Mutating a nanobody against a glutaredoxin

The target is glutaredoxin from Desulfomonile tiedjei: MTYLFTKAGCGKCEWVKSHVDLNSVKDLTVLQLDQENTEALALLAYYECVSLSEKQLPILVSESDEVITGAGHIRKYLESNCKEN

The starting nanobody, numbered sequentially along its chain, is: QVQLVESGGGLVQAGDSLTLSCAASGRTSIPYMMGWFRQHPGKEREFVASIPSYDRRTYYADSVKGRFTISRDDVKNMVYLQMNSLKPEDTAVYYCAALYFPDGSGRGGHDFYWGQGTQVTVSS

Structure prediction before any mutation:
Amino acid sequence: MTYLFTKAGCGKCEWVKSHVDLNSVKDLTVLQLDQENTEALALLAYYECVSLSEKQLPILVSESDEVITGAGHIRKYLESNCKEN
Amino acid sequence: QVQLVESGGGLVQAGDSLTLSCAASGRTSIPYMMGWFRQHPGKEREFVASIPSYDRRTYYADSVKGRFTISRDDVKNMVYLQMNSLKPEDTAVYYCAALYFPDGSGRGGHDFYWGQGTQVTVSS
Repeated sequence: MTYLFTKAGCGKCEWVKSHVDLNSVKDLTVLQLDQENTEALALLAYYECVSLSEKQLPILVSESDEVITGAGHIRKYLESNCKEN
Repeated sequence: QVQLVESGGGLVQAGDSLTLSCAASGRTSIPYMMGWFRQHPGKEREFVASIPSYDRRTYYADSVKGRFTISRDDVKNMVYLQMNSLKPEDTAVYYCAALYFPDGSGRGGHDFYWGQGTQVTVSS
């Protein structure tokens, strides 16, 4: 499972969403940090990214537990992990 | 059906220490992570500390580093939060939380459970 942590009003988050069809990415779960999403917060804690998420969004956590930041890096990762066809 | 029961809250003075405990029941497996969150009056719940089952690497919010220590006892299915050098700013309802991955990873989703909370009040 790949996790993409996002937030409303996040310009870099919107940039990624507008440049990648997220529905085409394999095993992707998009987590919104807004609206008291306590499950998203717990996953951030598990991956030790709570402090990072306060300073940088979006954050991607790969299936190999690699933490990726930066909208361009995240876009490249997502584009390389699309479903076939 | 997972149940988490917190205990150890109370009223203390600034500079005091307090230990919170959380008992997990309702599953035979241990959770992938247990943690503590807190909610200040009128604010949203925030992260305090976490401890995973497999590598035991603890993780803390910046506001509690050096003062709080999380630990767990998998034989008793317990998680503890040792709170030292308490400040009035630590006043909150403290919630225990447990994270499970049903298929042994996050791929198949996750289950997440909260306790009922225990009040900690630190007077100046």

All structures and binding outcomes here come from a model, and none is a measurement.

Predicted affinity for S50K: compromised. This CDR2 mutation replaces a small serine with a long, positive lysine. Neither the variant nor the starting design is placed reliably on the target, so contacts offer no explanation. The starting design remains the parent, the best design so far and the one that receives the next mutations.

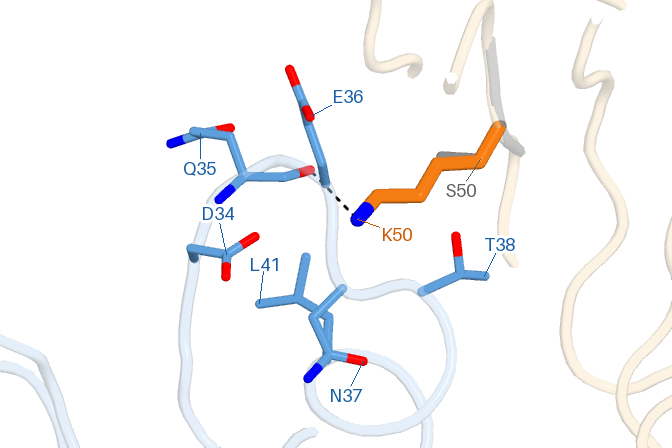
S50K near target Glu36, Thr38 and Leu41, with the old binder overlaid on the new pose, the old side chain gray, the new one orange and target residues blue. Dashes in these pictures mark polar contacts in a single prediction; only those that persist from model to model count as bonds in the text.

The binder's CDR3 receives G106S, H110L and F112Y, and the predicted outcome is a decline in binding. The loop loses a flexible glycine, trades a polar ring for leucine and gains a hydroxyl on its phenyl ring. The pose remains uncertain, and all three are dropped.

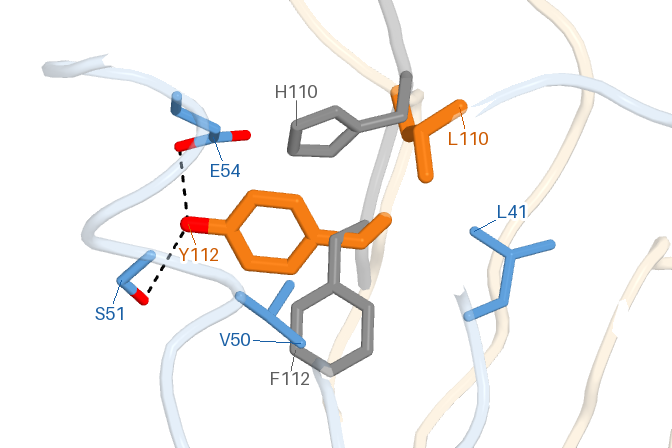
H110L and F112Y near target Leu41, Val50, Ser51 and Glu54, with the old binder overlaid on the new pose.

Relative to the parent, S50H makes the modelled interaction weaker. There is still no dependable pose, but histidine and lysine both outsize serine, which suggests limited room at this CDR2 position.

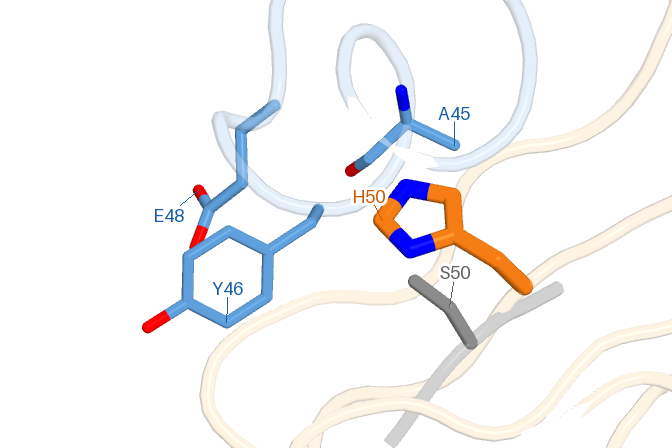
S50H with target Ala45, Tyr46 and Glu48.

Expected affinity for R107Y: reduced. An aromatic ring replaces a positive side chain in CDR3. The model cannot settle on how either version binds, so the cause is unclear and Arg107 stays.

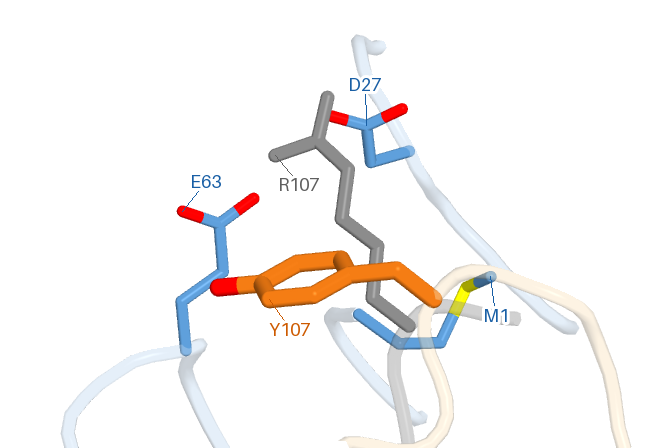
R107Y with target Met1, Asp27 and Glu63.

The next variant combines R57V and Y59Q in CDR2 with F101L and H110Y in CDR3, and computed binding declines. It removes a charge and two aromatic side chains while adding a tyrosine. Without a trustworthy pose these effects cannot be separated, and none of the mutations is kept.

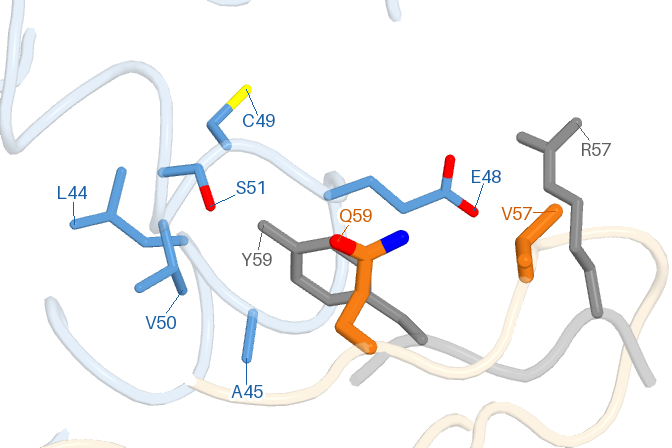
Y59Q and R57V beside the target stretch from Leu44 to Ser51.

Together, M33L, S53G, Y54G and P102Y make the predicted interaction weaker. These mutations span all three CDRs, and the new glycines and lost proline may loosen the loops. The binder's placement is still unresolved, so the parent stands.

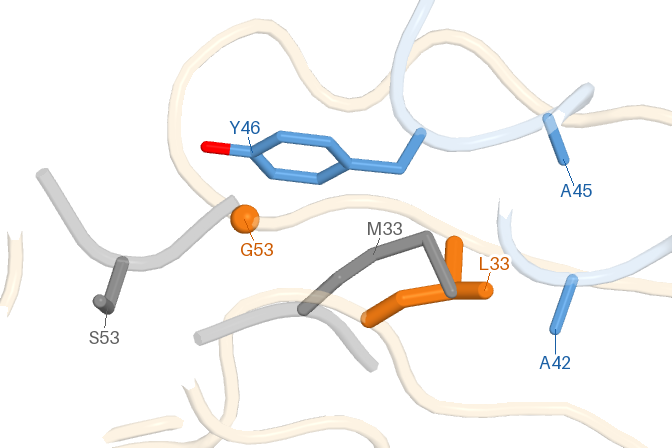
M33L and S53G with target Ala42, Ala45 and Tyr46.

Predicted affinity for F112V: greatly improved. With phenylalanine at this CDR3 position the binder has no reliable pose. With valine it takes a defined one, and Val112 rests against Ala42 in a target helix. Alanine offers only a methyl group, so a plausible reading is that valine covers it snugly where a large ring would hold the surfaces apart. This variant becomes the parent.

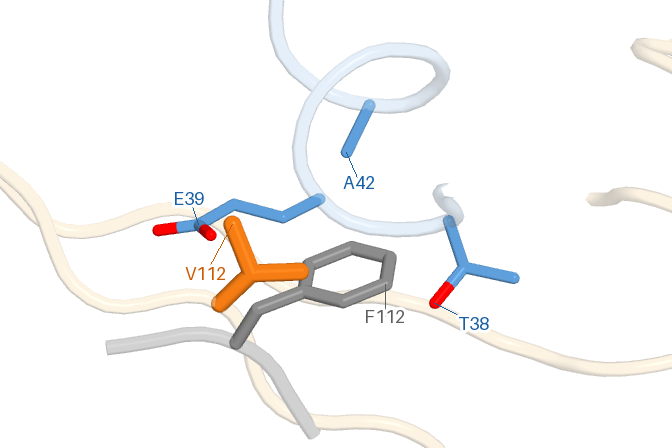
F112V with target Thr38, Glu39 and Ala42.

Y32R in CDR1, S50R and Y54I in CDR2, and H110R in CDR3 bring a steep decline in modelled binding. In the parent, His110 lies against target Tyr3, Glu39 and Leu43 and hydrogen bonds to the tyrosine and glutamate. The binder's Tyr32 and Ser50 graze target Tyr46 and Ala45 respectively, while its Tyr54 has no lasting contact. The variant loses its defined pose and is discarded. Displacing the histidine or crowding position 50 could each be responsible.

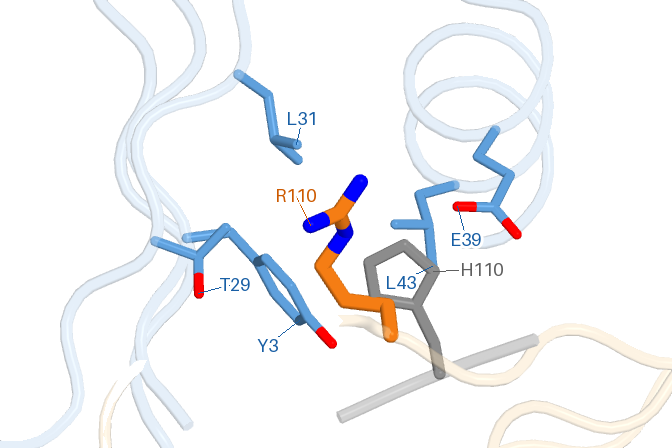
H110R with target Tyr3, Leu31, Glu39 and Leu43.

Compared with the parent, V112S is predicted to weaken the interaction. Serine only skims target Glu39 and Ala42, and the binder's Phe101 loses its contact with target Leu43. A new salt bridge from framework Arg45 to target Glu36 does not make up the difference. Smallness alone seems insufficient, and valine is retained, probably serving better because it supplies hydrophobic surface.

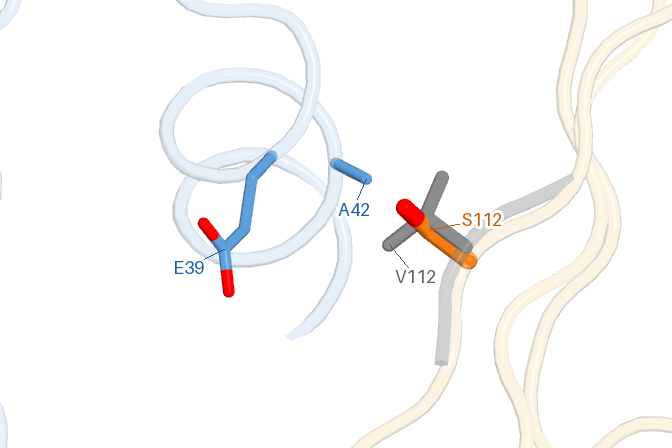
V112S with target Glu39 and Ala42.

Computed affinity for R107W: severely compromised. The binder's Arg107 only brushes target Met1, and tryptophan makes no persistent contact, which does not explain so large a loss. Tyrosine also fared poorly here, so the loop may prefer a flexible, charged residue to an exposed ring. Arg107 stays.

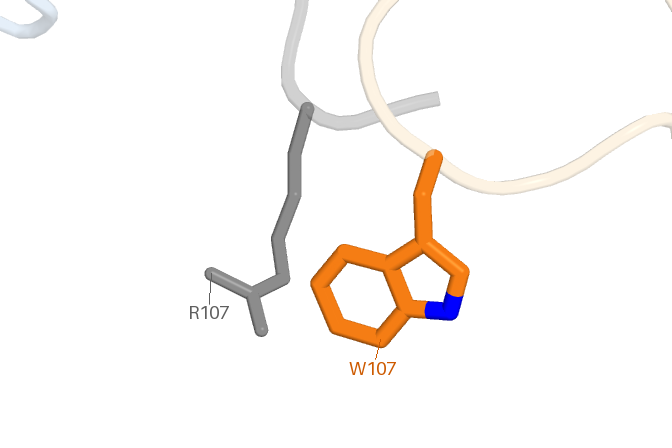
R107W, with the old binder overlaid on the new pose and no target residue near enough to draw.

CDR1 receives P31A, Y32D and M33G while CDR3 receives S105Y, and the predicted outcome is an improvement. The binder's Met33 lies against target Ala42 and Tyr46, whereas Gly33 only grazes Tyr46. Position 32 keeps its light touch on that tyrosine, position 31 stays out of contact, and the new Tyr105 just reaches target Asp65.

Elsewhere, the binder's Ser50 gains a hydrogen bond to the backbone of target Ala45, although framework Glu44 comes close to the like charge of target Glu36. A slimmer CDR1 may let the helix settle against CDR2, but no single mutation can be credited. All four pass into the new parent.

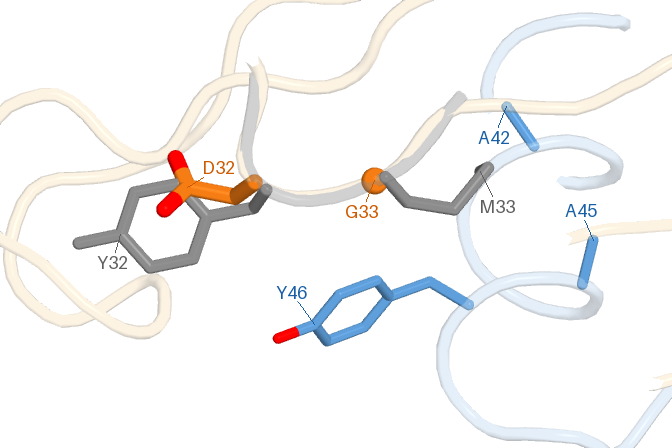
M33G and Y32D with target Ala42, Ala45 and Tyr46.

G106M leaves the modelled interaction about as strong as the parent's. Gly106 in CDR3 lightly touches target Met1 and Tyr3, while Met106 forms a backbone-to-backbone hydrogen bond with Met1 and leans on target Glu63. These contacts may be offset by the cost of ordering a flexible loop and side chain. Glycine is kept.

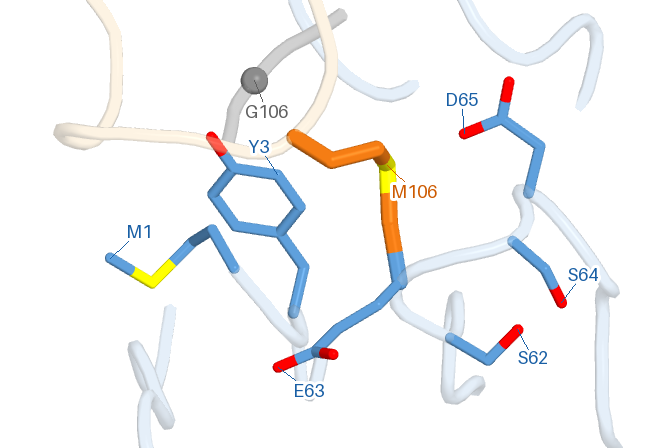
G106M with target Met1, Tyr3 and Glu63.

Expected affinity for Y54G in CDR2 with P102Y and G104Y in CDR3: improved. In the current parent Tyr54 contacts target Tyr46, and glycine gives that up. The binder's Pro52 and Arg56 now meet Tyr46 instead, and framework Phe37 gains contact with target Ala42. Positions 102 and 104 make no lasting target contact before or after.

Removing the ring may let its neighbors close in, or the new tyrosines may reshape CDR3. Y54G and P102Y also appeared in an unsuccessful variant of the starting design, so their value may depend on context. All three mutations are carried forward.

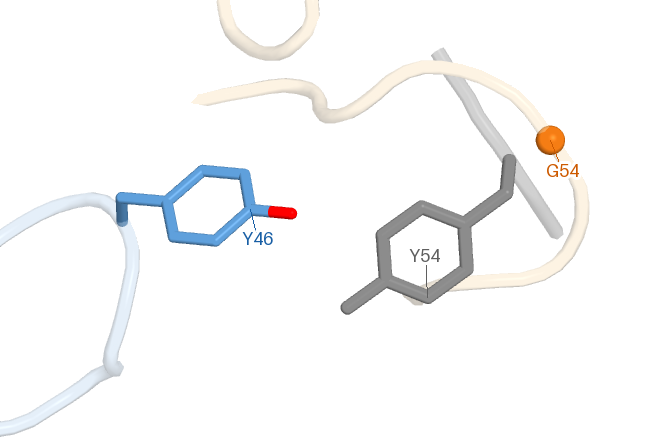
Y54G with target Tyr46.

R57G is made in CDR2, and the predicted outcome is essentially no change. The salt bridge from Arg57 to target Glu48 disappears, as do the contacts of binder Pro52 and Arg56 with target Tyr46. Surface salt bridges often contribute little because water solvates the separated charges well, which may apply here. The result also cautions against crediting the previous gain to those Tyr46 contacts. The parent keeps Arg57.

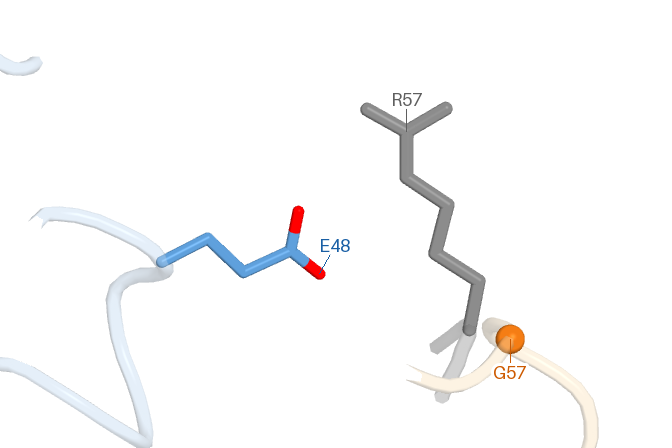
R57G with target Glu48.

Relative to the parent, G33D, S50T and L99S make the computed interaction far weaker. The parent's Leu99, in CDR3, nestles against target Leu43 and Tyr46, its Ser50 hydrogen bonds to the Ala45 backbone, and its Gly33 just reaches Tyr46. The variant cannot be placed reliably and is dropped. Removing a hydrophobic side chain and adding a charge beside this nonpolar patch are both plausible causes, and threonine's extra methyl may also crowd the helix.

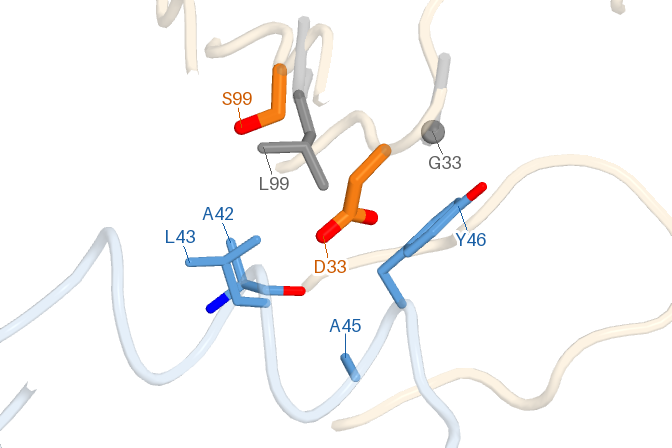
G33D and L99S with target Ala42, Leu43, Ala45 and Tyr46.

Predicted affinity for D32L, G33L, F101L and G108L: sharply reduced. In CDR1, light touches become firmer, with Leu32 against target Tyr46 and Leu33 against Ala45 and Tyr46. In CDR3, however, Phe101 sits among target Tyr3, Leu43, Tyr46 and Tyr47, and Leu101 holds none of them. Position 108 only brushes target Met1 either way.

The binder also loses the Ser50 hydrogen bond and the contacts of Phe37 with target Ala42 and Glu44 with target Glu36. Its Val112 gains contact with target Glu39, and its Trp114 hydrogen bonds to target Thr38. The added contacts seem a poor exchange for a ring seated in an aromatic cluster, though F101L is not tested alone. The parent stands.

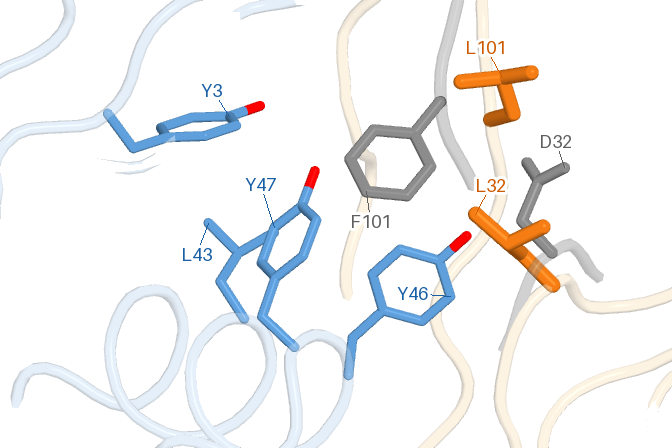
F101L and D32L with target Tyr3, Leu43, Tyr46 and Tyr47.

The binder receives D32T, R57S, Y59H and V112M, and modelled binding falls steeply. Tyr59 in CDR2 lies along target Ala45, Glu48 and Val50 and hydrogen bonds to the backbone of Val50 and Ser51. The shorter His59 keeps only the Glu48 contact. Thr32 presses more firmly on target Tyr46 and Met112 spreads from target Ala42 to Glu39, but the Ser50 hydrogen bond and the Arg57 salt bridge vanish. Since that bridge was dispensable in R57G, losing the tyrosine's reach is a likelier cause, though the other mutations may contribute. None is kept.

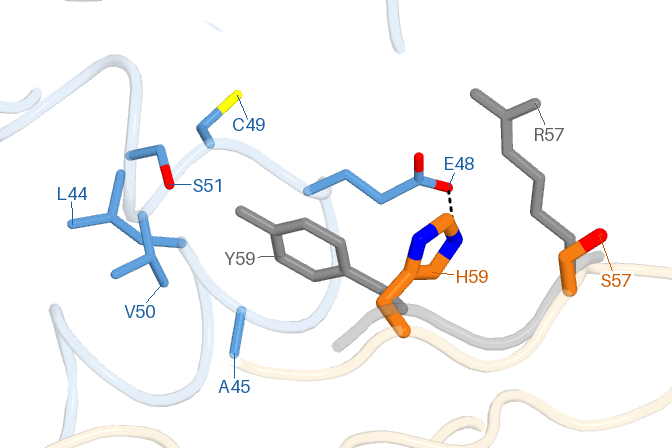
Y59H and R57S beside the target stretch from Leu44 to Ser51.

Against the parent, S50A, P52A, R57Q and G108A make the predicted interaction much weaker. The parent's Ser50, Pro52 and Arg57 engage target Ala45, Tyr46 and Glu48 respectively, and its Gly108 grazes target Met1. The variant has no dependable pose and is discarded. Because R57G shed the Pro52 and Arg57 contacts at no evident cost, suspicion falls on the missing serine hydroxyl or on altered loop shapes.

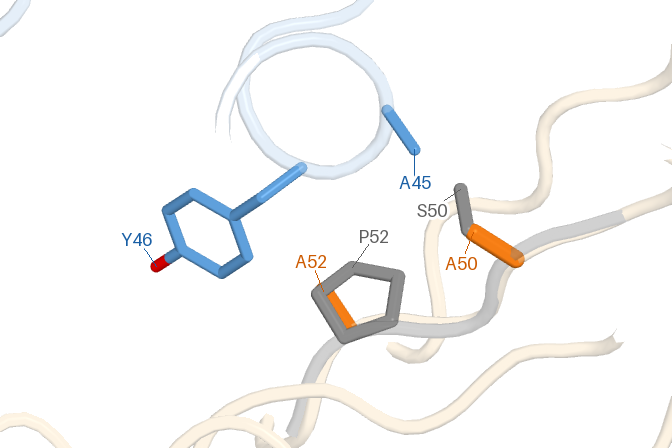
P52A and S50A with target Ala45 and Tyr46, with the variant overlaid on the parent's pose.

The best design overall carries P31A, Y32D, M33G, Y54G, P102Y, G104Y, S105Y and F112V. It is predicted to bind far better than the starting nanobody, with a confidently modelled interface: QVQLVESGGGLVQAGDSLTLSCAASGRTSIADGMGWFRQHPGKEREFVASIPSGDRRTYYADSVKGRFTISRDDVKNMVYLQMNSLKPEDTAVYYCAALYFYDYYGRGGHDVYWGQGTQVTVSS

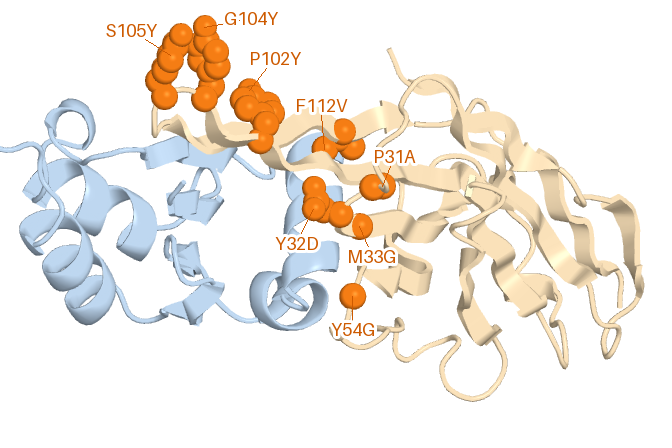
The final complex, with the target pale blue, the binder pale orange and side chains that differ from the start as orange spheres.

The predictions favor a binder that fits closely over the target's helical surface from Thr38 to Ser51. The clearest preference is a compact hydrophobic side chain at binder position 112, with valine covering target Ala42 better than phenylalanine or serine. Framework Phe37, Phe47 and Trp114 line the same surface.

With support mainly from combined mutations, the predictions also favor a leucine at binder position 99 and an aromatic ring at 101 against target Leu43 and Tyr46, and a histidine at 110 to hydrogen bond with target Tyr3 and Glu39. In CDR2, they favor a small serine at 50 for the target's Ala45 backbone and a tyrosine at 59 long enough to reach the backbone of Val50 and Ser51. Glycines at binder positions 33 and 54 belong to successful combinations and may leave room for this fit.

The modelled results argue against bulk at binder position 50, aromatic rings at 107, and added CDR1 contacts that come at the expense of the central ones. Neither the salt bridge to target Glu48 nor extra contact near target Met1 shows a clear predicted benefit.